The target is an N-acetyltransferase domain-containing protein from Gammaproteobacteria.

Target sequence: MKMQIRNIENRDNQRVSELIRSVLTEYGANRPGFAWQDPELDRMSAAYDHSDRVYKVIESESDVVGAGGFGPFLCAKYPYCCELQKMYLLPEARGKGWGRALIEQLQREAKDLGYTHMYLESLSTMEEALRLYVKQGFKRLSDPLGDSGHTACDEWLLIAL

Starting binder: QKKESITEEERKEVLEAFKEARERYKSSSKKQAKENYPRQLKRFLKFYGSFFSKEEIEEMRRYFQ

Predicted starting complex, target first:
């Protein structure tokens, strides 16, 4: 039984919403200022059905256990910047190299779409995710590059693609 | 968000980012990348175009013509 990374499909929308909210609840981020209130959570396949963005799922034994994507990010410093968005793995999917595989594929696809930089915001309490991002070459910033609408995040990271 | 000015270092980084993106655009055979470049430039110029000269903006746009 192999892990597969594939694009989100309409059939995944309910499961992805449940997965994201489950991980946000785990980290106490089920409140304003986090992705919890994002209106696209119930229709993620439609939200990413554009040529400038991608959302993928990690499927293991026919179950979706992780997800993540990217979309355009507006900032003054980098006109071709994207943002890593809604990158979450369920506990059972962690520590297996699957998050790294997803990030690597997203970086390749973002580069193929012409993005020169990938930005993300996270929480200092998401220690495993932060270690993964730094190991993948993301650099910590002292301040956010722009306004993502997630005002409760306290970690900002950037990588050149 | 509102940015009131751009530093000279930021200006140099933006111009270098456009130079890199132009080279990737020229070397890419992918249709989605070709469509994404003008889209992101349009978004960037809508918010930050006033920080650049008319000549710089025309150079940024030229590649899509």
């Amino acid at each position: 039984m192999k892990m597969q990374i594939r694009n989100i499909e309409n059939r995944d929308n309910q499961r992805v919403s449940e997965l994201i909210r489950s991980v946000l609840t785990e980290y106490g981020a089920n409140r304003p200022g986090f992705a919890w209130q994002d209106p696209e959570l119930d229709r993620m396949s439609a939200a990413y059905d554009h040529s400038d963005r991608v959302y993928k799922v990690i499927e293991s034994e026919s179950d979706v256990v992780g997800a993540g994507g990217f979309g355009p990010f507006l900032c003054a410093k980098y006109p071709y910047c994207c943002e890593l968005q809604k990158m979450y793995l369920l506990p059972e999917a962690r520590g297996k190299g699957w998050g790294r595989a997803l990030i690597e594929q997203l970086q390749r696809e973002a580069k193929d779409l012409g993005y020169t930089h990938m930005y993300l915001e996270s929480l200092s309490t998401m220690e495993e995710a932060l270690r993964l991002y730094v190991k993948q070459g993301f650099k910590r910033l002292s301040d956010p590059l722009g306004d993502s609408g997630h005002t409760a995040c306290d970690e900002w990271l950037l990588i050149a693609l | 968000q509102k940015k009131e000015s751009i530093t000279e270092e930021e200006r140099k980084e933006v111009l270098e980012a456009f130079k890199e993106a132009r080279e990737r655009y020229k070397s890419s055979s992918k249709k989605q990348a070709k469509e994404n470049y003008p889209r992101q430039l349009k978004r960037f110029l809508k918010f930050y175009g006033s920080f650049f000269s008319k000549e710089e903006i025309e150079e940024m746009r030229r590649y899509f013509q």

All structures and effects on binding described here are computed predictions rather than measurements.

## Step 1: R24Q and N36Y

In the presence of R24Q and N36Y, predicted binding appears greatly diminished relative to the starting design, our first reference. There, the binder's Arg24 hydrogen-bonds to the backbone of the target's Tyr115 and Leu161, while Asn36, on helix 2, bonds to that of Leu113. The variant cannot be placed reliably, and either substitution could be responsible.

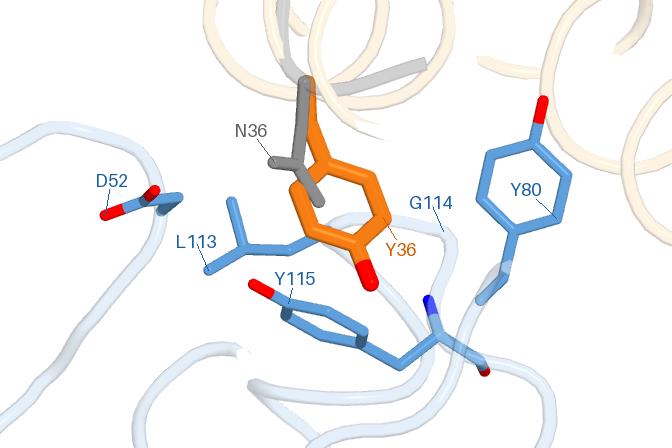
N36Y overlaid on the reference pose near Asp52, Leu113 and Tyr115, with the old side chain gray, the new one orange and target residues blue. In every panel, a dashed line is a polar contact in that particular model; the description keeps to bonds found in a majority of the models.

## Step 2: S28P

With S28P, the binder is predicted to grip the target about the same. Neither serine nor proline at this loop position keeps contact with the target. A salt bridge appears between the binder's Arg43 and the target's Asp52, without evident benefit, and the reference stays.

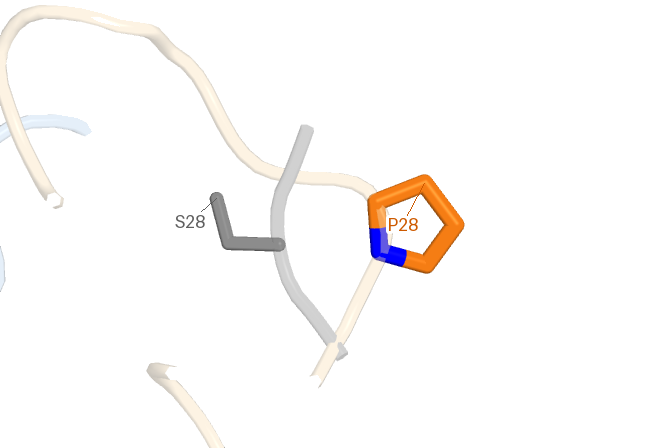
S28P with the old binder overlaid on the new pose, and no target residue near enough to draw.

## Step 3: F18L and K19R

Here F18L and K19R raise predicted binding, and both are carried forward. On helix 1, Leu18 rests against the target's Pro79 and Tyr80 as phenylalanine did, although the binder's Ala17 loses touch with Pro79. Position 19 makes no lasting contact before or after. Leucine may fit this hydrophobic patch more comfortably, but I cannot separate the two substitutions.

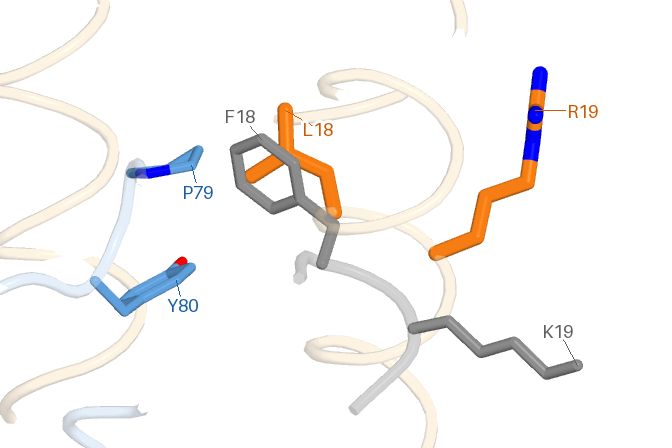
F18L and K19R, shown with the target's Pro79 and Tyr80.

## Step 4: F44R

In the presence of F44R, modelled binding falls sharply. Phe44, on helix 2, lies against the target's Ala76 and Pro79, and with arginine no convincing complex forms. The likely cost is replacing a nonpolar ring with a charge on a surface that offers it little compensation.

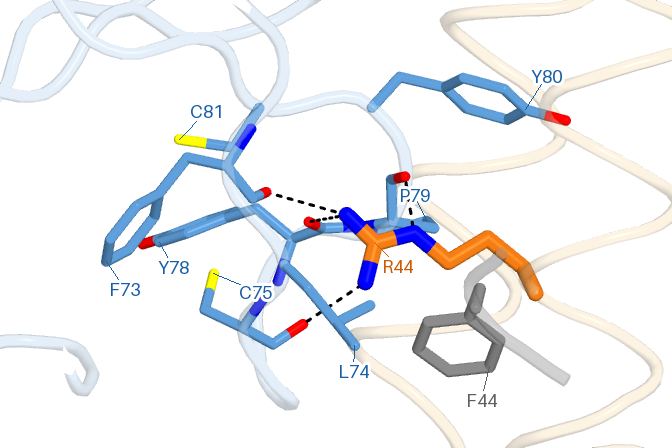
F44R beside the target's Leu74, Cys75, Pro79 and Tyr80.

## Step 5: Q40Y and R43S

With Q40Y and R43S, the predicted grip is far worse. In the reference, Gln40 hydrogen-bonds to the target's Asp52 while lying against Tyr80 and Tyr115, and Arg43 leans on Pro72. The variant has no dependable pose. Tyrosine may crowd its site, or serine may be too short to reach Pro72, or both.

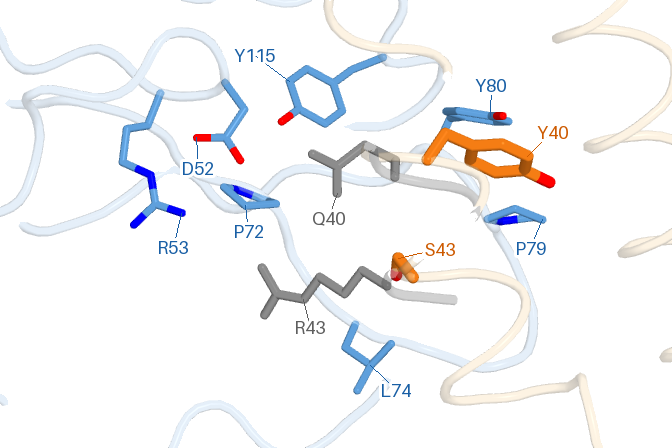
Q40Y and R43S overlaid on the reference pose near the target's Asp52, Pro72, Tyr80 and Tyr115.

## Step 6: N36W

Here N36W lowers predicted binding drastically, leaving the binder's placement uncertain. This time position 36 changes alone. Asparagine's compact amide suits a hydrogen bond to the backbone of the target's Leu113, and I suspect that a large ring, like the tyrosine in step 1, cannot reproduce that close approach.

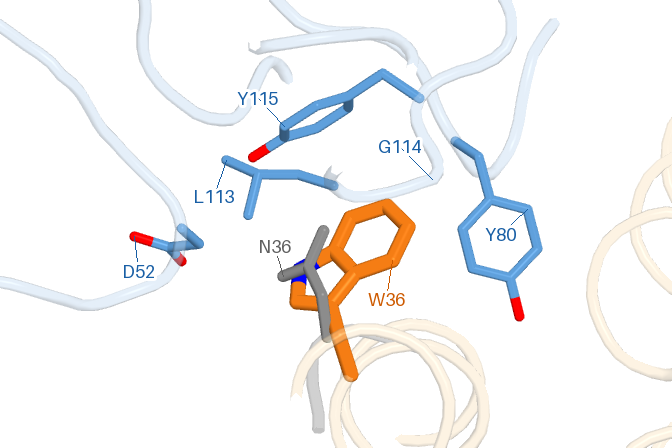
N36W near the target's Asp52, Leu113, Gly114 and Tyr115.

## Step 7: A33S and N36D

In the presence of A33S and N36D, computed binding appears much weaker. Both original residues engage the target's Leu113, Ala33 through its methyl group, and the variant finds no reliable pose. Aspartate matches asparagine in size but cannot donate a hydrogen bond to a backbone carbonyl, and it brings negative charge near the target's Asp52. Bulk may therefore be only part of the story at 36, though Ser33 could also be responsible.

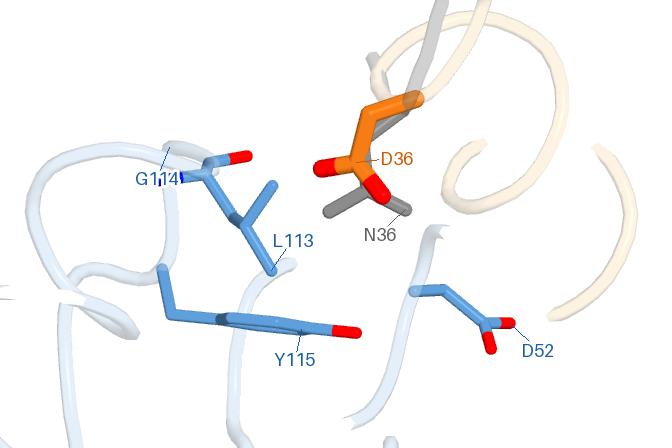
N36D overlaid on the reference pose near the target's Asp52 and Leu113.

## Step 8: R43Q and F64W

With R43Q and F64W, the binder is expected to grip less well. Gln43 gives up arginine's contact with the target's Pro72 and only grazes Leu74. On helix 3, Trp64 keeps phenylalanine's contact with Tyr80 and adds a hydrogen bond to it. Meanwhile the binder's Gln32 leaves Leu113 and Gln40 loses its bond to Asp52, so the losses along helix 2 plausibly outweigh the gain.

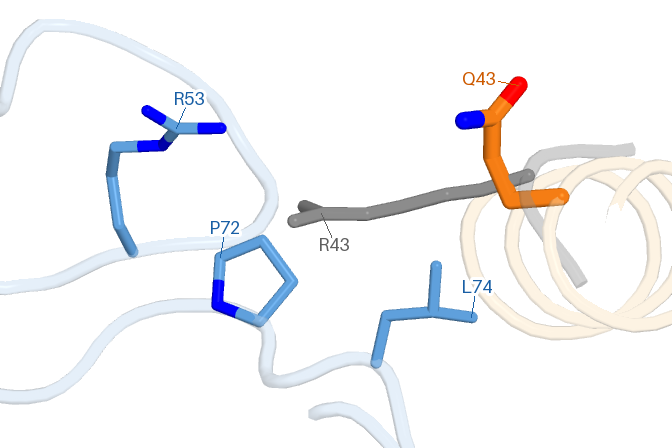
R43Q beside the target's Arg53, Pro72 and Leu74.

## Step 9: K3P and M60I

Here K3P and M60I raise predicted binding, giving a new reference. Lys3, in the N-terminal loop, touched the target's Ala76, whereas proline has no persistent contact. Position 60, on helix 3, stays clear of the target either way. The contacts do not explain the gain; a stiffer loop or better internal packing is possible.

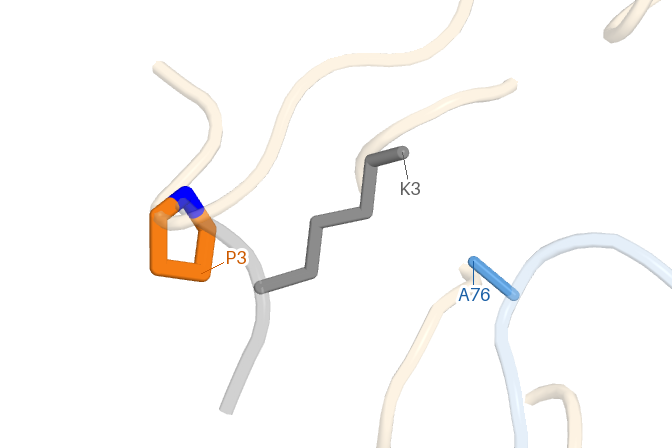
K3P near the target's Ala76.

## Step 10: A33T and F64V

In the presence of A33T and F64V, predicted binding appears strongly diminished. Thr33 trades alanine's contact with the target's Leu113 for hydrogen bonds to the backbone of Asp112, and Val64 loses phenylalanine's faint contact with Tyr80. The binder's Tyr37 gains a bond to Tyr80 but leaves Gly114. Threonine may disturb the seating of helix 2, or valine may support the fold poorly; either way, the added hydrogen bonds do not compensate.

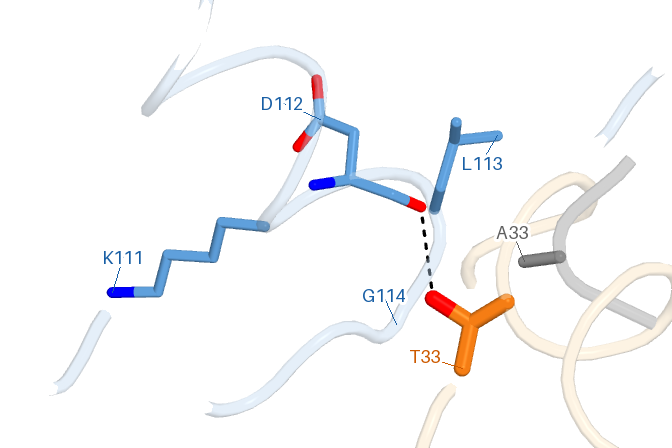
A33T beside the target's Asp112, Leu113 and Gly114.

## Step 11: L18W and F47L

With L18W and F47L, the modelled grip is much poorer. Trp18 keeps the target's Pro79 but loses Tyr80, while Leu47 meets Leu74 as phenylalanine did. The binder's Ala17 and Arg24 gain contacts, but Ala21 leaves Tyr80, Gln40 leaves Tyr115, and Asn36 loses its bond to Leu113. This suggests a shift of the whole binder, perhaps forced by the tryptophan, although Leu47 may contribute.

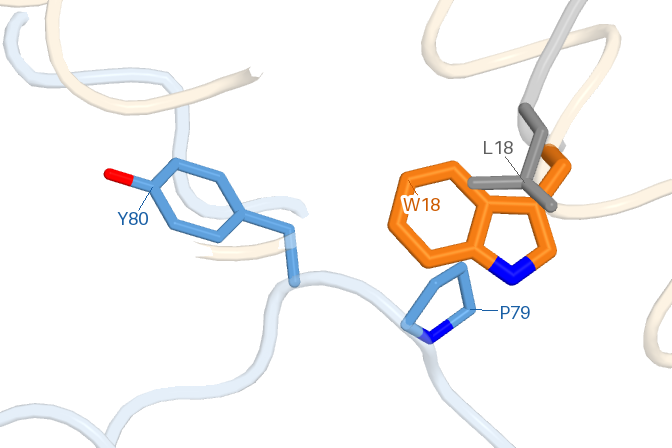
L18W beside the target's Pro79 and Tyr80.

## Step 12: Q40R

Here Q40R lowers predicted binding steeply. Arginine stays against the target's Tyr80 but abandons Asp52 and Tyr115, bonding instead to the backbone of Phe73 and Pro79. The binder's Arg43 also loses Pro72, and new contacts from Gln1 and Arg24 do not make up the difference. Arginine might seem a natural partner for Asp52, yet glutamine's shorter, neutral amide apparently fits this site better.

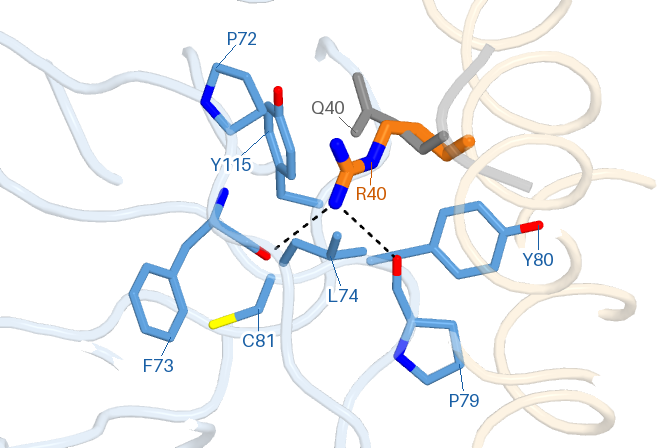
Q40R among the target's Phe73, Pro79, Tyr80 and Tyr115.

## Step 13: A33G

In the presence of A33G, binding is predicted to be far weaker. Alanine sat against the target's Leu113, while glycine merely brushes it and Asp112, and fresh contacts from the binder's Arg24 bring no rescue. Removing the methyl group probably costs both packing and helix stability. Together with the serine and threonine variants, this points to a small, nonpolar residue at 33.

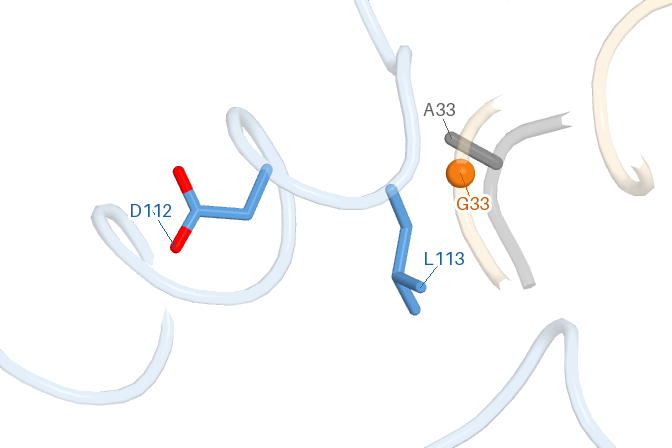
A33G beside the target's Asp112 and Leu113.

## Step 14: A33G and F44H

With A33G and F44H, the computed grip is again far worse than that of the reference. Gly33 once more scarcely reaches the target's Leu113. His44 retains Pro79 and replaces packing against Ala76 with hydrogen bonds to the backbone of Cys75 and Ala76, and the binder's Glu13 gains a salt bridge to Lys77. Since A33G is damaging alone, I can say only that histidine fails to rescue it.

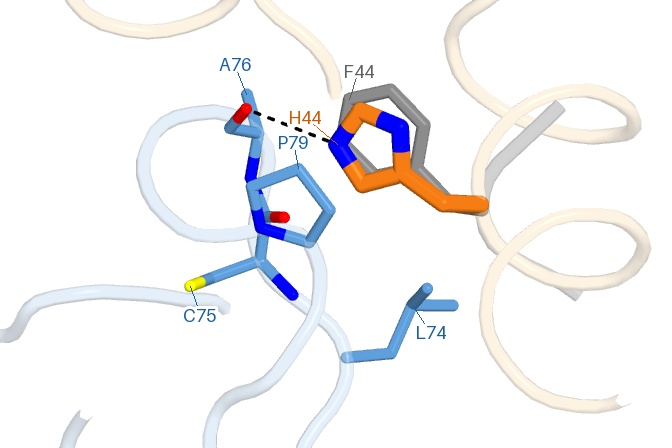
F44H beside the target's Cys75, Ala76 and Pro79.

## Step 15: L18I and F44K

Here L18I and F44K greatly lower predicted binding, and no credible pose remains. Both positions previously touched the target's Pro79. Step 4 makes me suspect the lysine, another positive charge on the nonpolar Ala76 and Pro79 surface, although the branching of Ile18 could matter too.

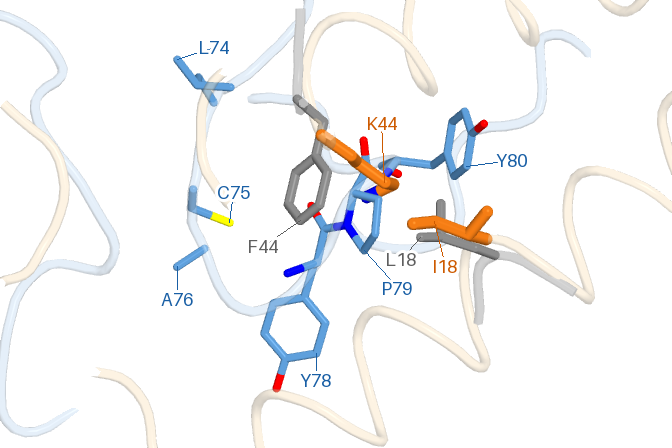
F44K and L18I overlaid on the reference pose near the target's Ala76, Pro79 and Tyr80.

## Step 16: Q40L and F64Y

In the presence of Q40L and F64Y, modelled binding appears much reduced. Leu40 preserves contact with the target's Tyr80 and Tyr115 but cannot hydrogen-bond to Asp52. Tyr64, like phenylalanine, only skims Tyr80. The lost bond is the likelier cause, consistent with Q40R, though the new hydroxyl at 64 is not tested alone.

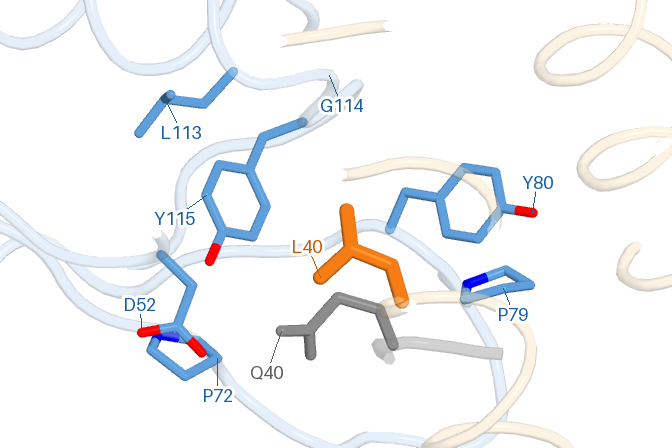
Q40L among the target's Asp52, Tyr80 and Tyr115.

## Step 17: F47W

With F47W, the binder is predicted to hold the target far less well. Both rings on helix 2 meet the target's Leu74, and the binder's Arg24 even gains contacts with Tyr115, Thr116 and Leu161, so the contacts do not account for the drop. As the leucine variant in step 11 also fared badly, phenylalanine's particular shape may matter.

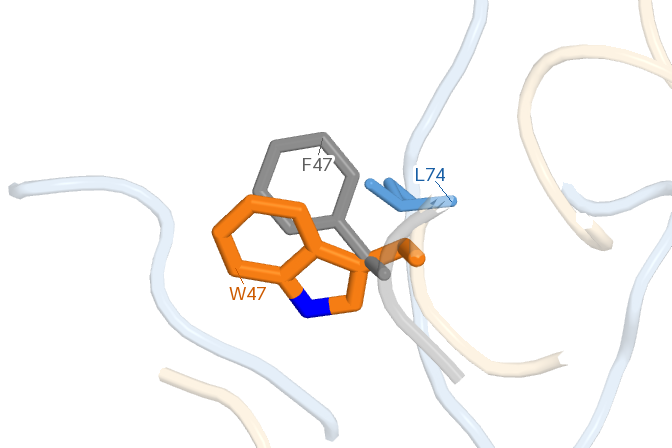
F47W against the target's Leu74.

## Step 18: Q32K

Here Q32K raises predicted binding substantially and enters the reference. Lysine, early in helix 2, lies against the target's Leu113 as glutamine did, while the binder's Leu18 loses Tyr80. These contacts offer little explanation. The longer aliphatic stem may cover Leu113 better, or the charge may suit the neighbouring Asp112, though no salt bridge from Lys32 appears.

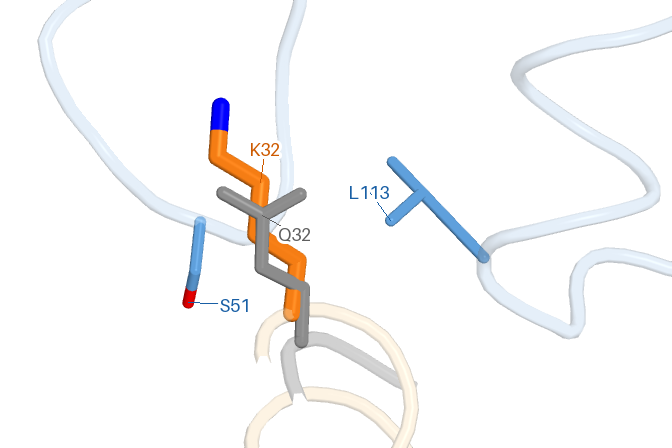
Q32K near the target's Ser51 and Leu113.

## Step 19: K31E and R39L

In the presence of K31E and R39L, predicted binding appears severely diminished, so the reference stands. Position 31 has no regular contact with the target in either form. Leu39 still touches the target's Asp52 but loses arginine's hydrogen bond to Ser51, while the binder's Leu18 regains Tyr80. Both substitutions make the binder more negative near an acidic part of the target, which may add to the cost of the lost bond.

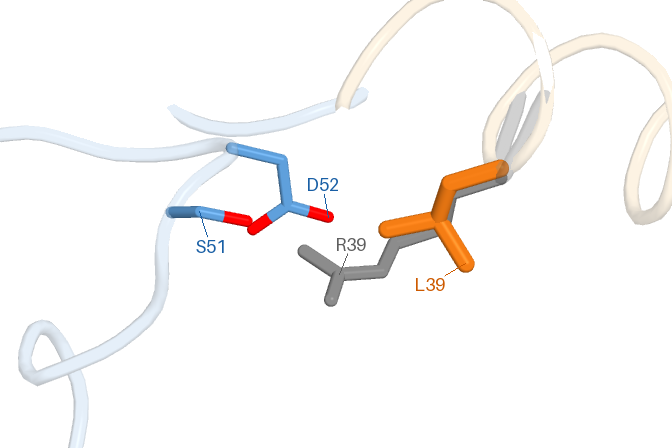
R39L beside the target's Ser51 and Asp52.

## What the target asks of a binder

The best design is that of step 18, which carries K3P, F18L, K19R, Q32K and M60I and is predicted to bind far better than the start.

Final binder: QKPESITEEERKEVLEALREARERYKSSSKKKAKENYPRQLKRFLKFYGSFFSKEEIEEIRRYFQ

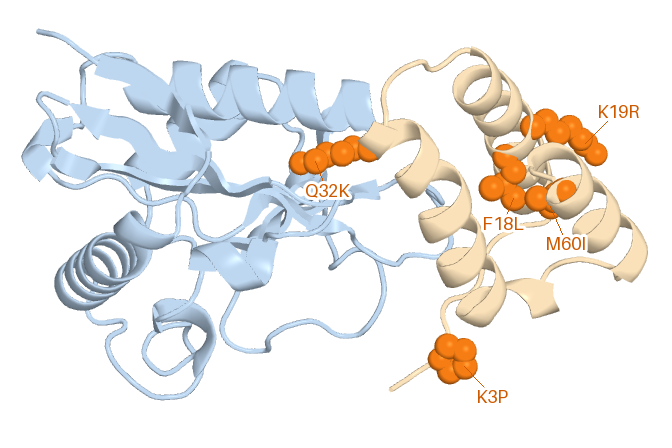
The final complex, with the target pale blue, the binder pale orange and side chains that differ from the start as orange spheres.

The predictions favor an interface carried mainly by helix 2 against the target's loops. At one end, Lys32 and a small, nonpolar Ala33 meet the target's Leu113, Asn36 bonds to its backbone, and the nearby Lys30 pairs with Asp112. In the middle, Gln40 bonds to the target's Asp52 while touching Tyr80 and Tyr115, flanked by Arg39 at Ser51 and Arg43 at Asp52 and Pro72. At the other end, the binder's Phe44, Phe47 and Tyr48 cover the largely nonpolar surface of Leu74, Ala76 and Pro79. Helix 1 adds Leu18 against Pro79 and a salt bridge from Glu10 to Lys77.

The predictions argue most directly against tryptophan at 36 or 47, glycine at 33, and arginine at 40 or 44. Paired substitutions suggest, less firmly, keeping the arginines at 39 and 43 and a medium-sized hydrophobic residue at 18. Extra hydrogen bonds repeatedly accompany weaker predicted binding here, so they are a poor reason to disturb the close fit of helix 2.